Side-chain changes in a nanobody designed against an Actinomycetes permease

The target is a permease from Actinomycetes, or possibly one domain of it: MNVTFCDRFSFDADSVHYAVELRAPALNARVDEVVAWIWDSDLTTFLEELAAEYRGWDGERIWQTNDRDLTLSAVFRSGGHVGLTWSLRPWPQAVGGWGASVTTWLEAGEQMTSLAADVRHFLTGEQP

The starting nanobody, numbered sequentially along its chain: QVQLQESGGGLVQAGGSLRLSCTTSGFTSSILPVSWFRQAPGEEREFVGAIFLFNGKKYYADSVKGRFTISRDNAKNTFYLQMNSLKTEDTAVYYCAATAYSPETGRKSKYWGQGTQVTVSS

In silico complex, binder last:
């Protein structure tokens, strides 16, 4: 299973645009244009906060784009595993409407920190 | 053919008020946010505020928060920027911009007006 962020571009100062793909056995889903608006909740900050909580948290932590086409849900399991559920749906008025989700599992600490760094690099366009 | 047209700019004394209008036409898909930007000579374009149409949420840059208000005409595709307590630092060309989905592809396109000049004198 994997989640891929790709095709990043920024046309002006108010947004970053990118594609998201979910791949799993018998599943391929893609939203071509997710938007990170400068006034919206920041995915990078959300992931960095989760990475800092390597000892765990109770319940479900949720982040979502303002357009609601990308959602991330995070749960912490005993034994130091973080379950990340990535959900895609088309834009709100898409004819026929669909939804797809995959769950990825990471070790708390190093793997979560690495994910947060990778997402920050992708969204800011910084070279590693 | 998508078009945006700003109007309502002009010269105003510091402390005064102006209301800008942005009239949209030619959209065949949903409009997501409508945004206002401004650009002073020699500066980069600066975000002023936005309204997210399907839930009505509004967002403002810190520099204008509490002084500027975005609203929408219920009967028309016209959006307003009410600017109160104007300062000389608010002098700029003001642009509206709109984002819309294509219903066939899901792609988002951003469309800009030509701008309207606001000049705040002391």
């Amino acid at each position: 299973m994997n989640v891929t962020f790709c095709d990043r571009f920024s046309f002006d100062a108010d947004s970053v645009h990118y594609a998201v793909e979910l791949r799993a056995p018998a599943l391929n889903a893609r939203v071509d244009e997710v938007v990170a608006w400068i006034w919206d909740s920041d995915l990078t900050t959300f992931l960095e906060e989760l990475a800092a909580e390597y000892r765990g948290w109770d319940g479900e932590r949720i982040w979502q784009t303002n357009d609601r086409d990308l959602t991330l849900s995070a749960v912490f399991r005993s034994g130091g595993h973080v379950g990340l559920t990535w959900s895609l749906r088309p834009w709100p008025q898409a004819v026929g409407g669909w939804g797809a989700s995959v769950t990825t599992w990471l070790e708390a600490g190093e793997q979560m920190t690495s994910l947060a760094a990778d997402v920050r690099h992708f969204l800011t366009g910084e070279q590693p | 053919q998508v078009q945006l047209q700003e109007s309502g700019g002009g010269l105003v004394q510091a402390g005064g008020s102006l209301r800008l209008s942005c009239t949209t036409s030619g959209f065949t898909s949903s409009i997501l946010p409508v945004s206002w930007f401004r650009q002073a000579p020699g500066e980069e374009r600066e975000f002023v505020g936005a309204i997210f149409l399907f839930n009505g949420k509004k967002y403002y840059a810190d520099s204008v928060k509490g002084r500027f208000t975005i609203s929408r005409d219920n009967a028309k595709n016209t959006f307003y920027l009410q600017m109160n307590s104007l300062k000389t630092e608010d002098t700029a060309v003001y642009y509206c911009a709109a984002t819309a989905y294509s219903p066939e592809t899901g792609r988002k396109s951003k469309y800009w007006g030509q701008g309207t000049q606001v000049t705040v004198s002391s």

All structures and binding outcomes here are computed predictions, not measurements.

1. The first change is P103Y, in the binder's CDR3, where the proline only grazes target W91. The variant's affinity is estimated to be higher than that of the starting design, and it becomes the parent, the design on which further changes are made. Y103 rests against target A94, while binder W112 loses its contact with target D12. The larger ring probably reaches nonpolar surface that proline cannot cover.

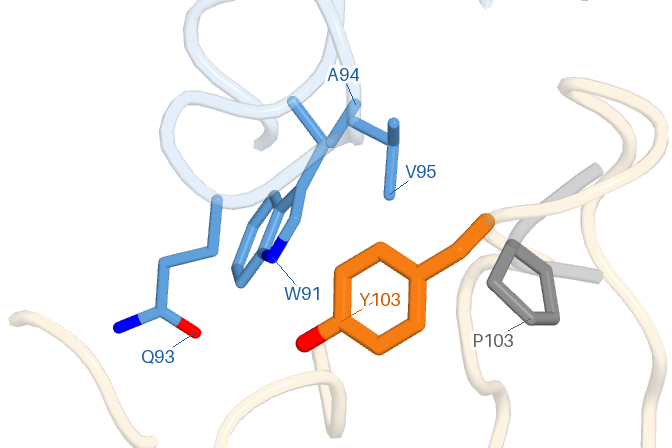
P103Y beside target W91, Q93, A94 and V95, with the old side chain in gray, the new one in orange and target residues in blue. Dashes in these pictures mark polar contacts in a single prediction; some don't hold up in repeat predictions, and the text doesn't count them.

2. L32K/F54L changes a CDR1 leucine and a CDR2 phenylalanine, both of which lie against target W91. The predicted verdict on binding is much worse, and the parent stays. The variant cannot be placed reliably on the target, so its contacts are unknown. A charged lysine may be a poor substitute for leucine beside an indole ring, but the two changes are not tested separately.

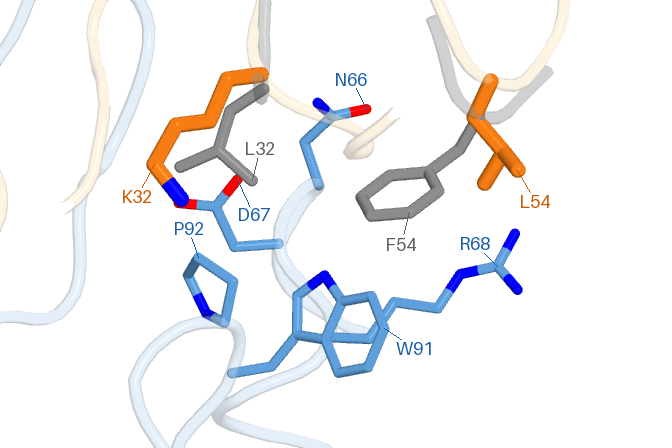
L32K/F54L with target N66, D67, R68, W91 and P92.

3. R107T/K110I removes two positive charges from CDR3. R107 lies against target E33, and K110 forms salt bridges with target D12 and D14. In the prediction, the pair pushes binding sharply downward, and it is dropped. No dependable arrangement of the complex emerges. Lost charge pairing with this acidic surface is the likely cause, though the share of each change is unknown.

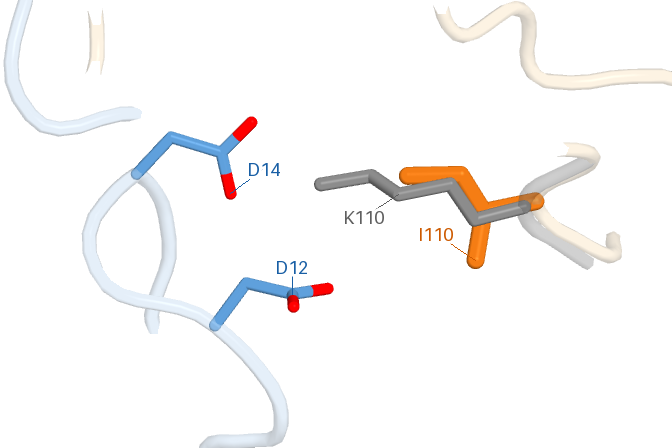
K110I, laid onto the parent's pose, with target D12 and D14.

4. S109Y enlarges a CDR3 serine that has no consistent contact with the target. As far as predicted binding goes, the change is neutral, and the parent is kept. The tyrosine finds no lasting partner either, which probably explains the indifference. Elsewhere, binder F54 meets target R68 and binder Y103 meets target W91, without evident benefit.

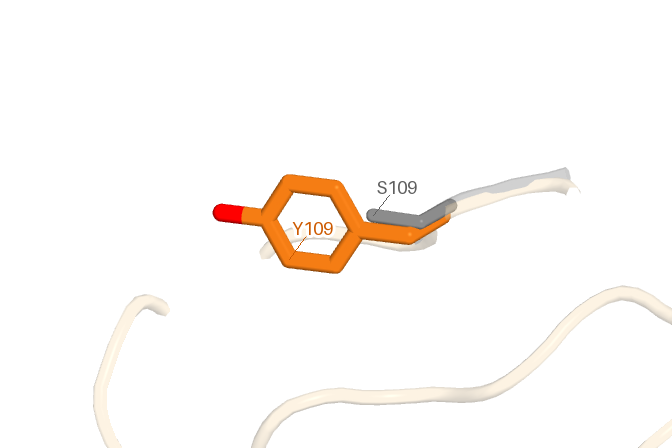
S109Y, with no target residue near enough to be drawn.

5. S30K/Y101I replaces a CDR1 serine that skims target W91 and Q93, and a CDR3 tyrosine that rests on target W91. Introduced into the parent, the pair produces a loss in computed binding and is not retained. K30 only brushes target Q93, I101 scarcely reaches target W91, and binder K108 loses a backbone hydrogen bond to target E33. A short, branched side chain plausibly covers the tryptophan less well than a ring, although the new lysine may also contribute.

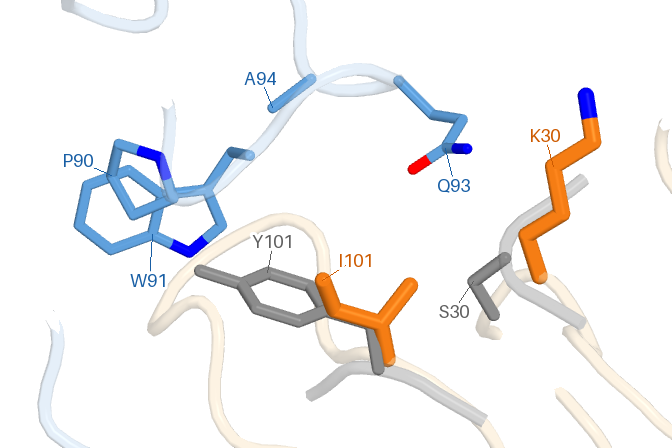
S30K/Y101I with target P90, W91, Q93 and A94.

6. Y59H alters a CDR2 tyrosine that leans on target W39 and hydrogen-bonds to target N66. With this change, the modelled complex holds about as well as before, and the parent stays. H59 keeps the tryptophan contact but not the hydrogen bond, while binder F54 and Y103 gain contacts with target R68 and W91, respectively. A ring against the tryptophan seems to matter more here than the hydroxyl group.

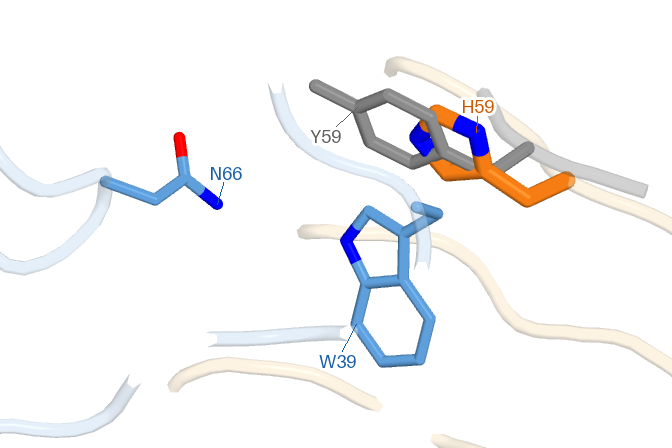
Y59H with target W39 and N66.

7. F52H/F54L replaces two CDR2 phenylalanines. F52 sits among target W37, W39, N66 and D67, and F54 touches target W91. The variant's affinity is estimated to exceed the parent's, and both changes are carried forward. H52 gives up target W37 but adds a hydrogen bond to D67. L54 lies against target D67 and R68, with a backbone hydrogen bond to the latter. Binder N55 also bonds to target N66, and binder Y103 reaches target W91. Histidine probably suits this boundary between aromatic and polar surface because it offers both a flat ring and hydrogen-bonding nitrogens, but the gain belongs to the pair.

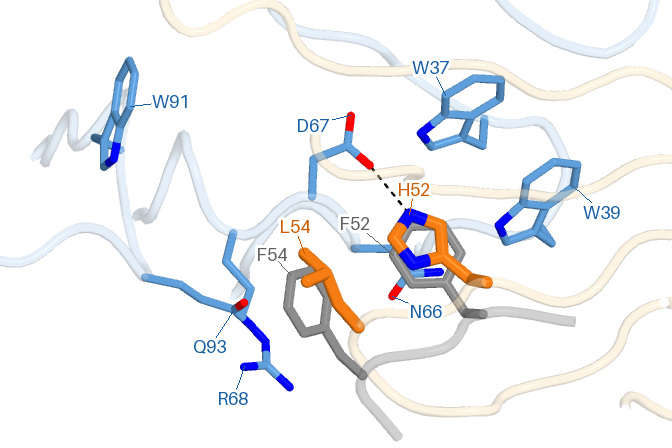
F52H/F54L with target W37, W39, N66, D67, R68 and W91.

8. E104D shortens an acidic CDR3 side chain that does not regularly touch the target. The computed verdict is that binding holds steady, and the change is not kept. D104 likewise has no stable partner. Binder S30 gains a contact with target W91, while binder H52 no longer presses against target D67. Keeping the same charge away from the contact surface presumably disturbs little.

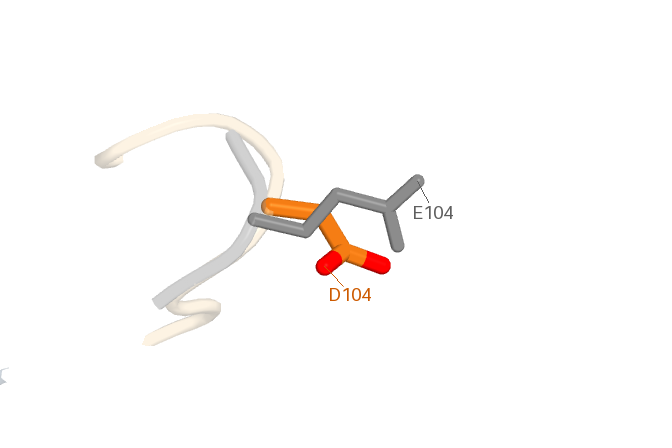
E104D, with no target residue within drawing range.

9. L32S/Y103R changes a CDR1 leucine, which in this parent just brushes target D67, and the CDR3 tyrosine that lies on target W91. Together they push predicted binding far downward, and the parent stays. S32 makes only glancing contact with target D67 and W91, and R103 moves to target V95. Binder F47 loses target I38, and binder K108 loses target V35. Replacing two largely nonpolar groups with polar ones near the tryptophan may unsettle the wider interface.

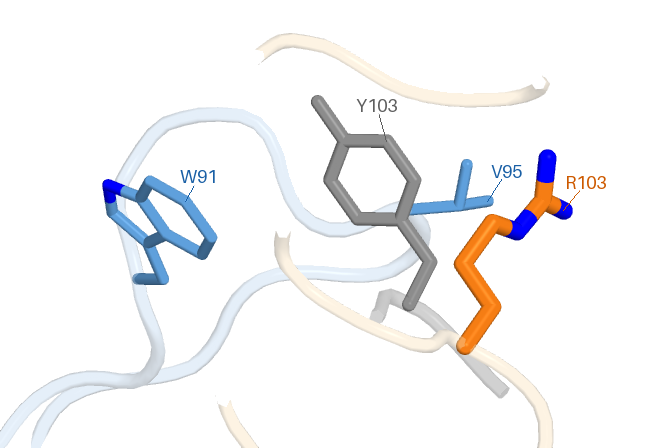
Y103R with target W91 and V95.

10. H52S removes the CDR2 ring that contacts target W39, N66 and D67 and hydrogen-bonds to the last of these. For binding to the target, the change is predicted to be detrimental, so histidine remains. S52 forms a hydrogen bond to target N66, but the ring's contacts disappear, as does the bond from binder N55 to that same asparagine. This single change suggests that hydrogen bonding alone is insufficient at position 52 and that the bulk of a ring also counts.

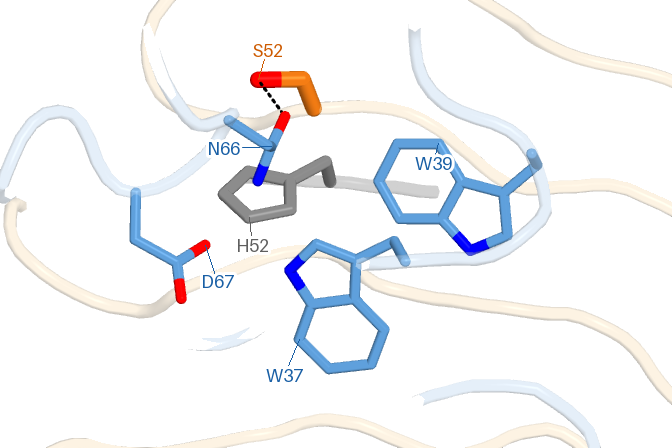
H52S with target W37, W39, N66 and D67.

11. N55F/T99I makes two polar residues hydrophobic. N55 in CDR2 hydrogen-bonds to target N66, and T99 in CDR3 sits against target W37. Introduced into the parent, the pair produces a large loss in expected binding and is discarded. The prediction settles on no trustworthy placement, so contacts cannot explain the result. Phenylalanine cannot supply the asparagine's side-chain hydrogen bond, and isoleucine may crowd the tryptophan, but either cause is conjecture.

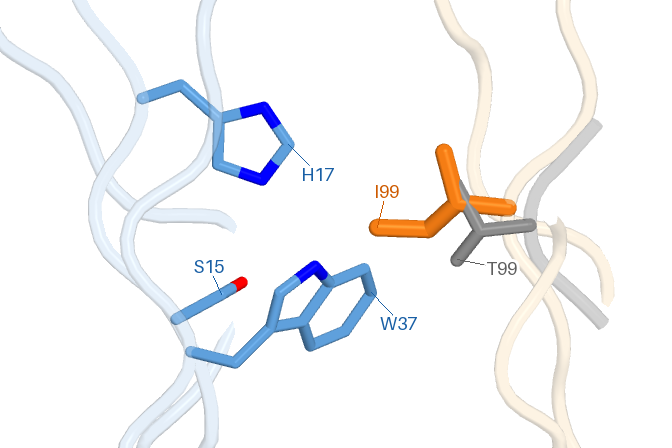
T99I with target S15, H17 and W37.

12. S30P/L54I changes a CDR1 serine with no persistent contact, and the CDR2 leucine that touches target D67 and R68 and makes a backbone hydrogen bond to the arginine. Owing to these changes, the modelled complex strengthens, and the variant becomes the parent. P30 and I54 both meet target W91. I54 still touches target D67 and R68, though without the backbone bond. Binder H52 gains hydrogen bonds to target W39 and the backbone of N66 while easing off its packing against D67, and binder N55 loses its hydrogen bond. Fuller nonpolar coverage of target W91 is a likely reason, with neither change isolated.

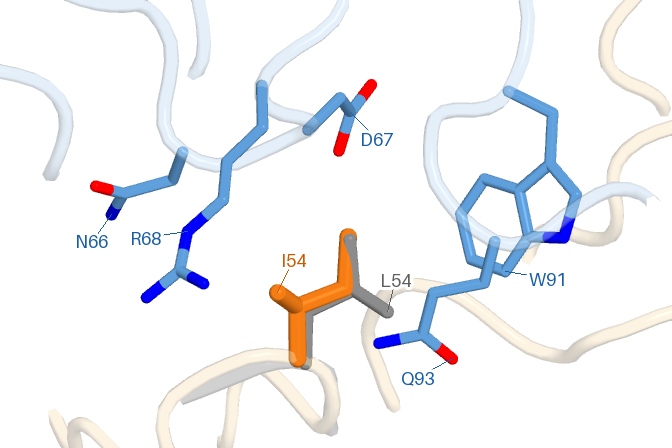
L54I with target N66, D67, R68, W91 and Q93.

13. L32D/P33T alters adjacent CDR1 residues. L32 now lies against target W91, and P33 spans target W37 and W39. The variant's affinity is estimated to be far lower than that of the parent, which is kept. D32 sits close to the like charge of target D67, and T33 retains only target W37. Binder H52 loses its contact with target W37 and its hydrogen bonds to W39 and N66, although binder P30 gains target Q93. Charge repulsion and poorer coverage of the tryptophans probably both contribute.

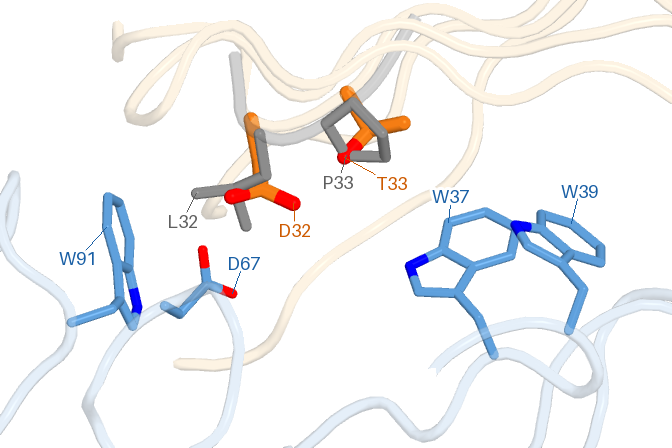
L32D/P33T with target W37, W39, D67 and W91.

14. P30S/Y101F restores serine where the CDR1 proline touches target W91, and removes the hydroxyl from the CDR3 tyrosine that lies against target P90 and W91. The predicted verdict is weaker binding, and the parent stays. S30 hardly reaches target W91, while F101 keeps that tryptophan but loses target P90. Binder R107 parts from target D32 and E33, and binder N55 regains its bond to target N66. Thinner packing around the target's P90–W91 loop may account for the loss.

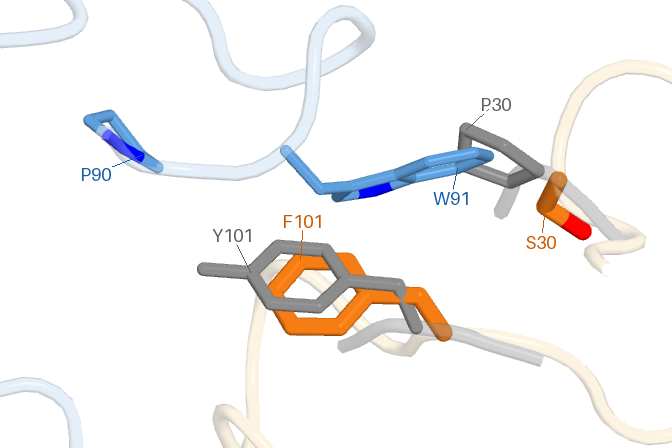
P30S/Y101F with target P90 and W91.

15. I54D/Y101F puts an acid in place of the CDR2 isoleucine that touches target D67, R68 and W91, and again changes the tyrosine beside target P90 and W91. The pair drives computed binding steeply downward and is not adopted. D54 forms a salt bridge with target R68 but loses the isoleucine's packing, and F101 touches only target W91. Binder H52 loses target W37 and its bond to the N66 backbone, and binder R107 loses target D32. Since Y101F also appears in the milder loss of variant 14, the aspartate is the likelier source of the extra cost, although it is not tested alone.

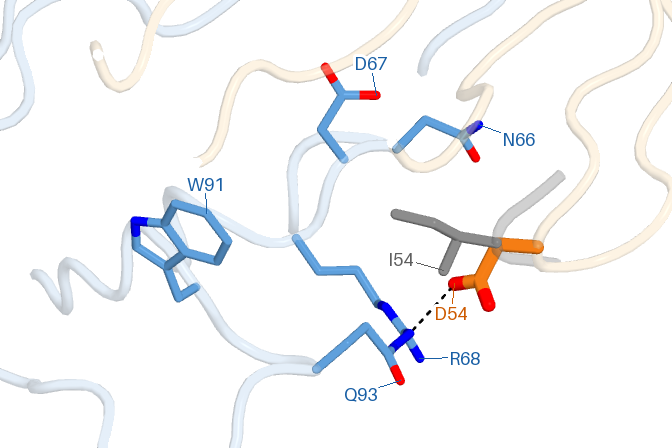
I54D with target N66, D67, R68, W91 and Q93.

The best design overall is variant 12, which carries S30P/F52H/F54I/P103Y relative to the start. It is predicted to bind far better than the starting nanobody, and its interface is modelled with confidence.

Its sequence is: QVQLQESGGGLVQAGGSLRLSCTTSGFTSPILPVSWFRQAPGEEREFVGAIHLINGKKYYADSVKGRFTISRDNAKNTFYLQMNSLKTEDTAVYYCAATAYSYETGRKSKYWGQGTQVTVSS

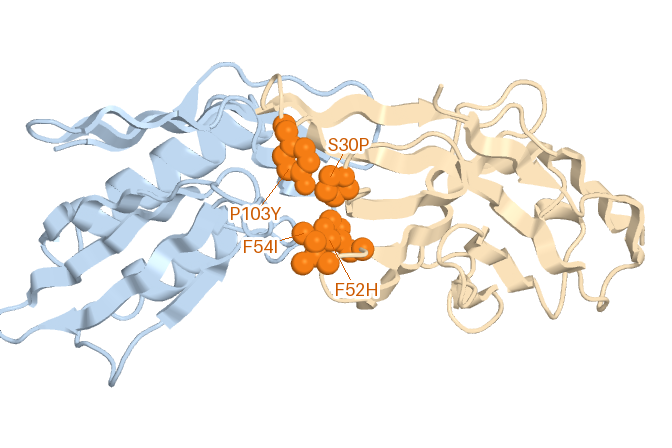
The whole final complex, with the target in pale blue, the binder in pale orange and the side chains that differ from the start as orange spheres.

Against this target, the predictions favor a binder that covers three tryptophans and answers the acidic surface with positive charge. Target W91 is surrounded by binder P30, L32, I54, Y101 and Y103, suggesting aliphatic side chains at the first three positions and tyrosines at the last two. Target W37 and W39 are covered between them by binder P33, F47, A50, H52, Y59 and T99. Binder position 52 appears best served by a ring that can also hydrogen-bond to target W39, N66 and D67, while position 59 accepts either tyrosine or histidine.

The predictions also favor keeping the basic residues of CDR3: R107 against target D32 and E33, K108 paired with target D67 and D69, and K110 paired with target D12 and D14. The case for K108 rests on contacts alone, as it is never changed. Binder positions 104 and 109 tolerate the changes tried and gain nothing from them.

The predictions disfavor serine at binder position 52. On the less direct evidence of paired changes, they also disfavor polar or charged residues at 32, aspartate at 54, arginine at 103, replacement of P33 or Y101, larger hydrophobic groups at 55 and 99 together, and joint removal of the charges at 107 and 110. Beside target W91, they favor preserving nonpolar packing even where a salt bridge is available in its place.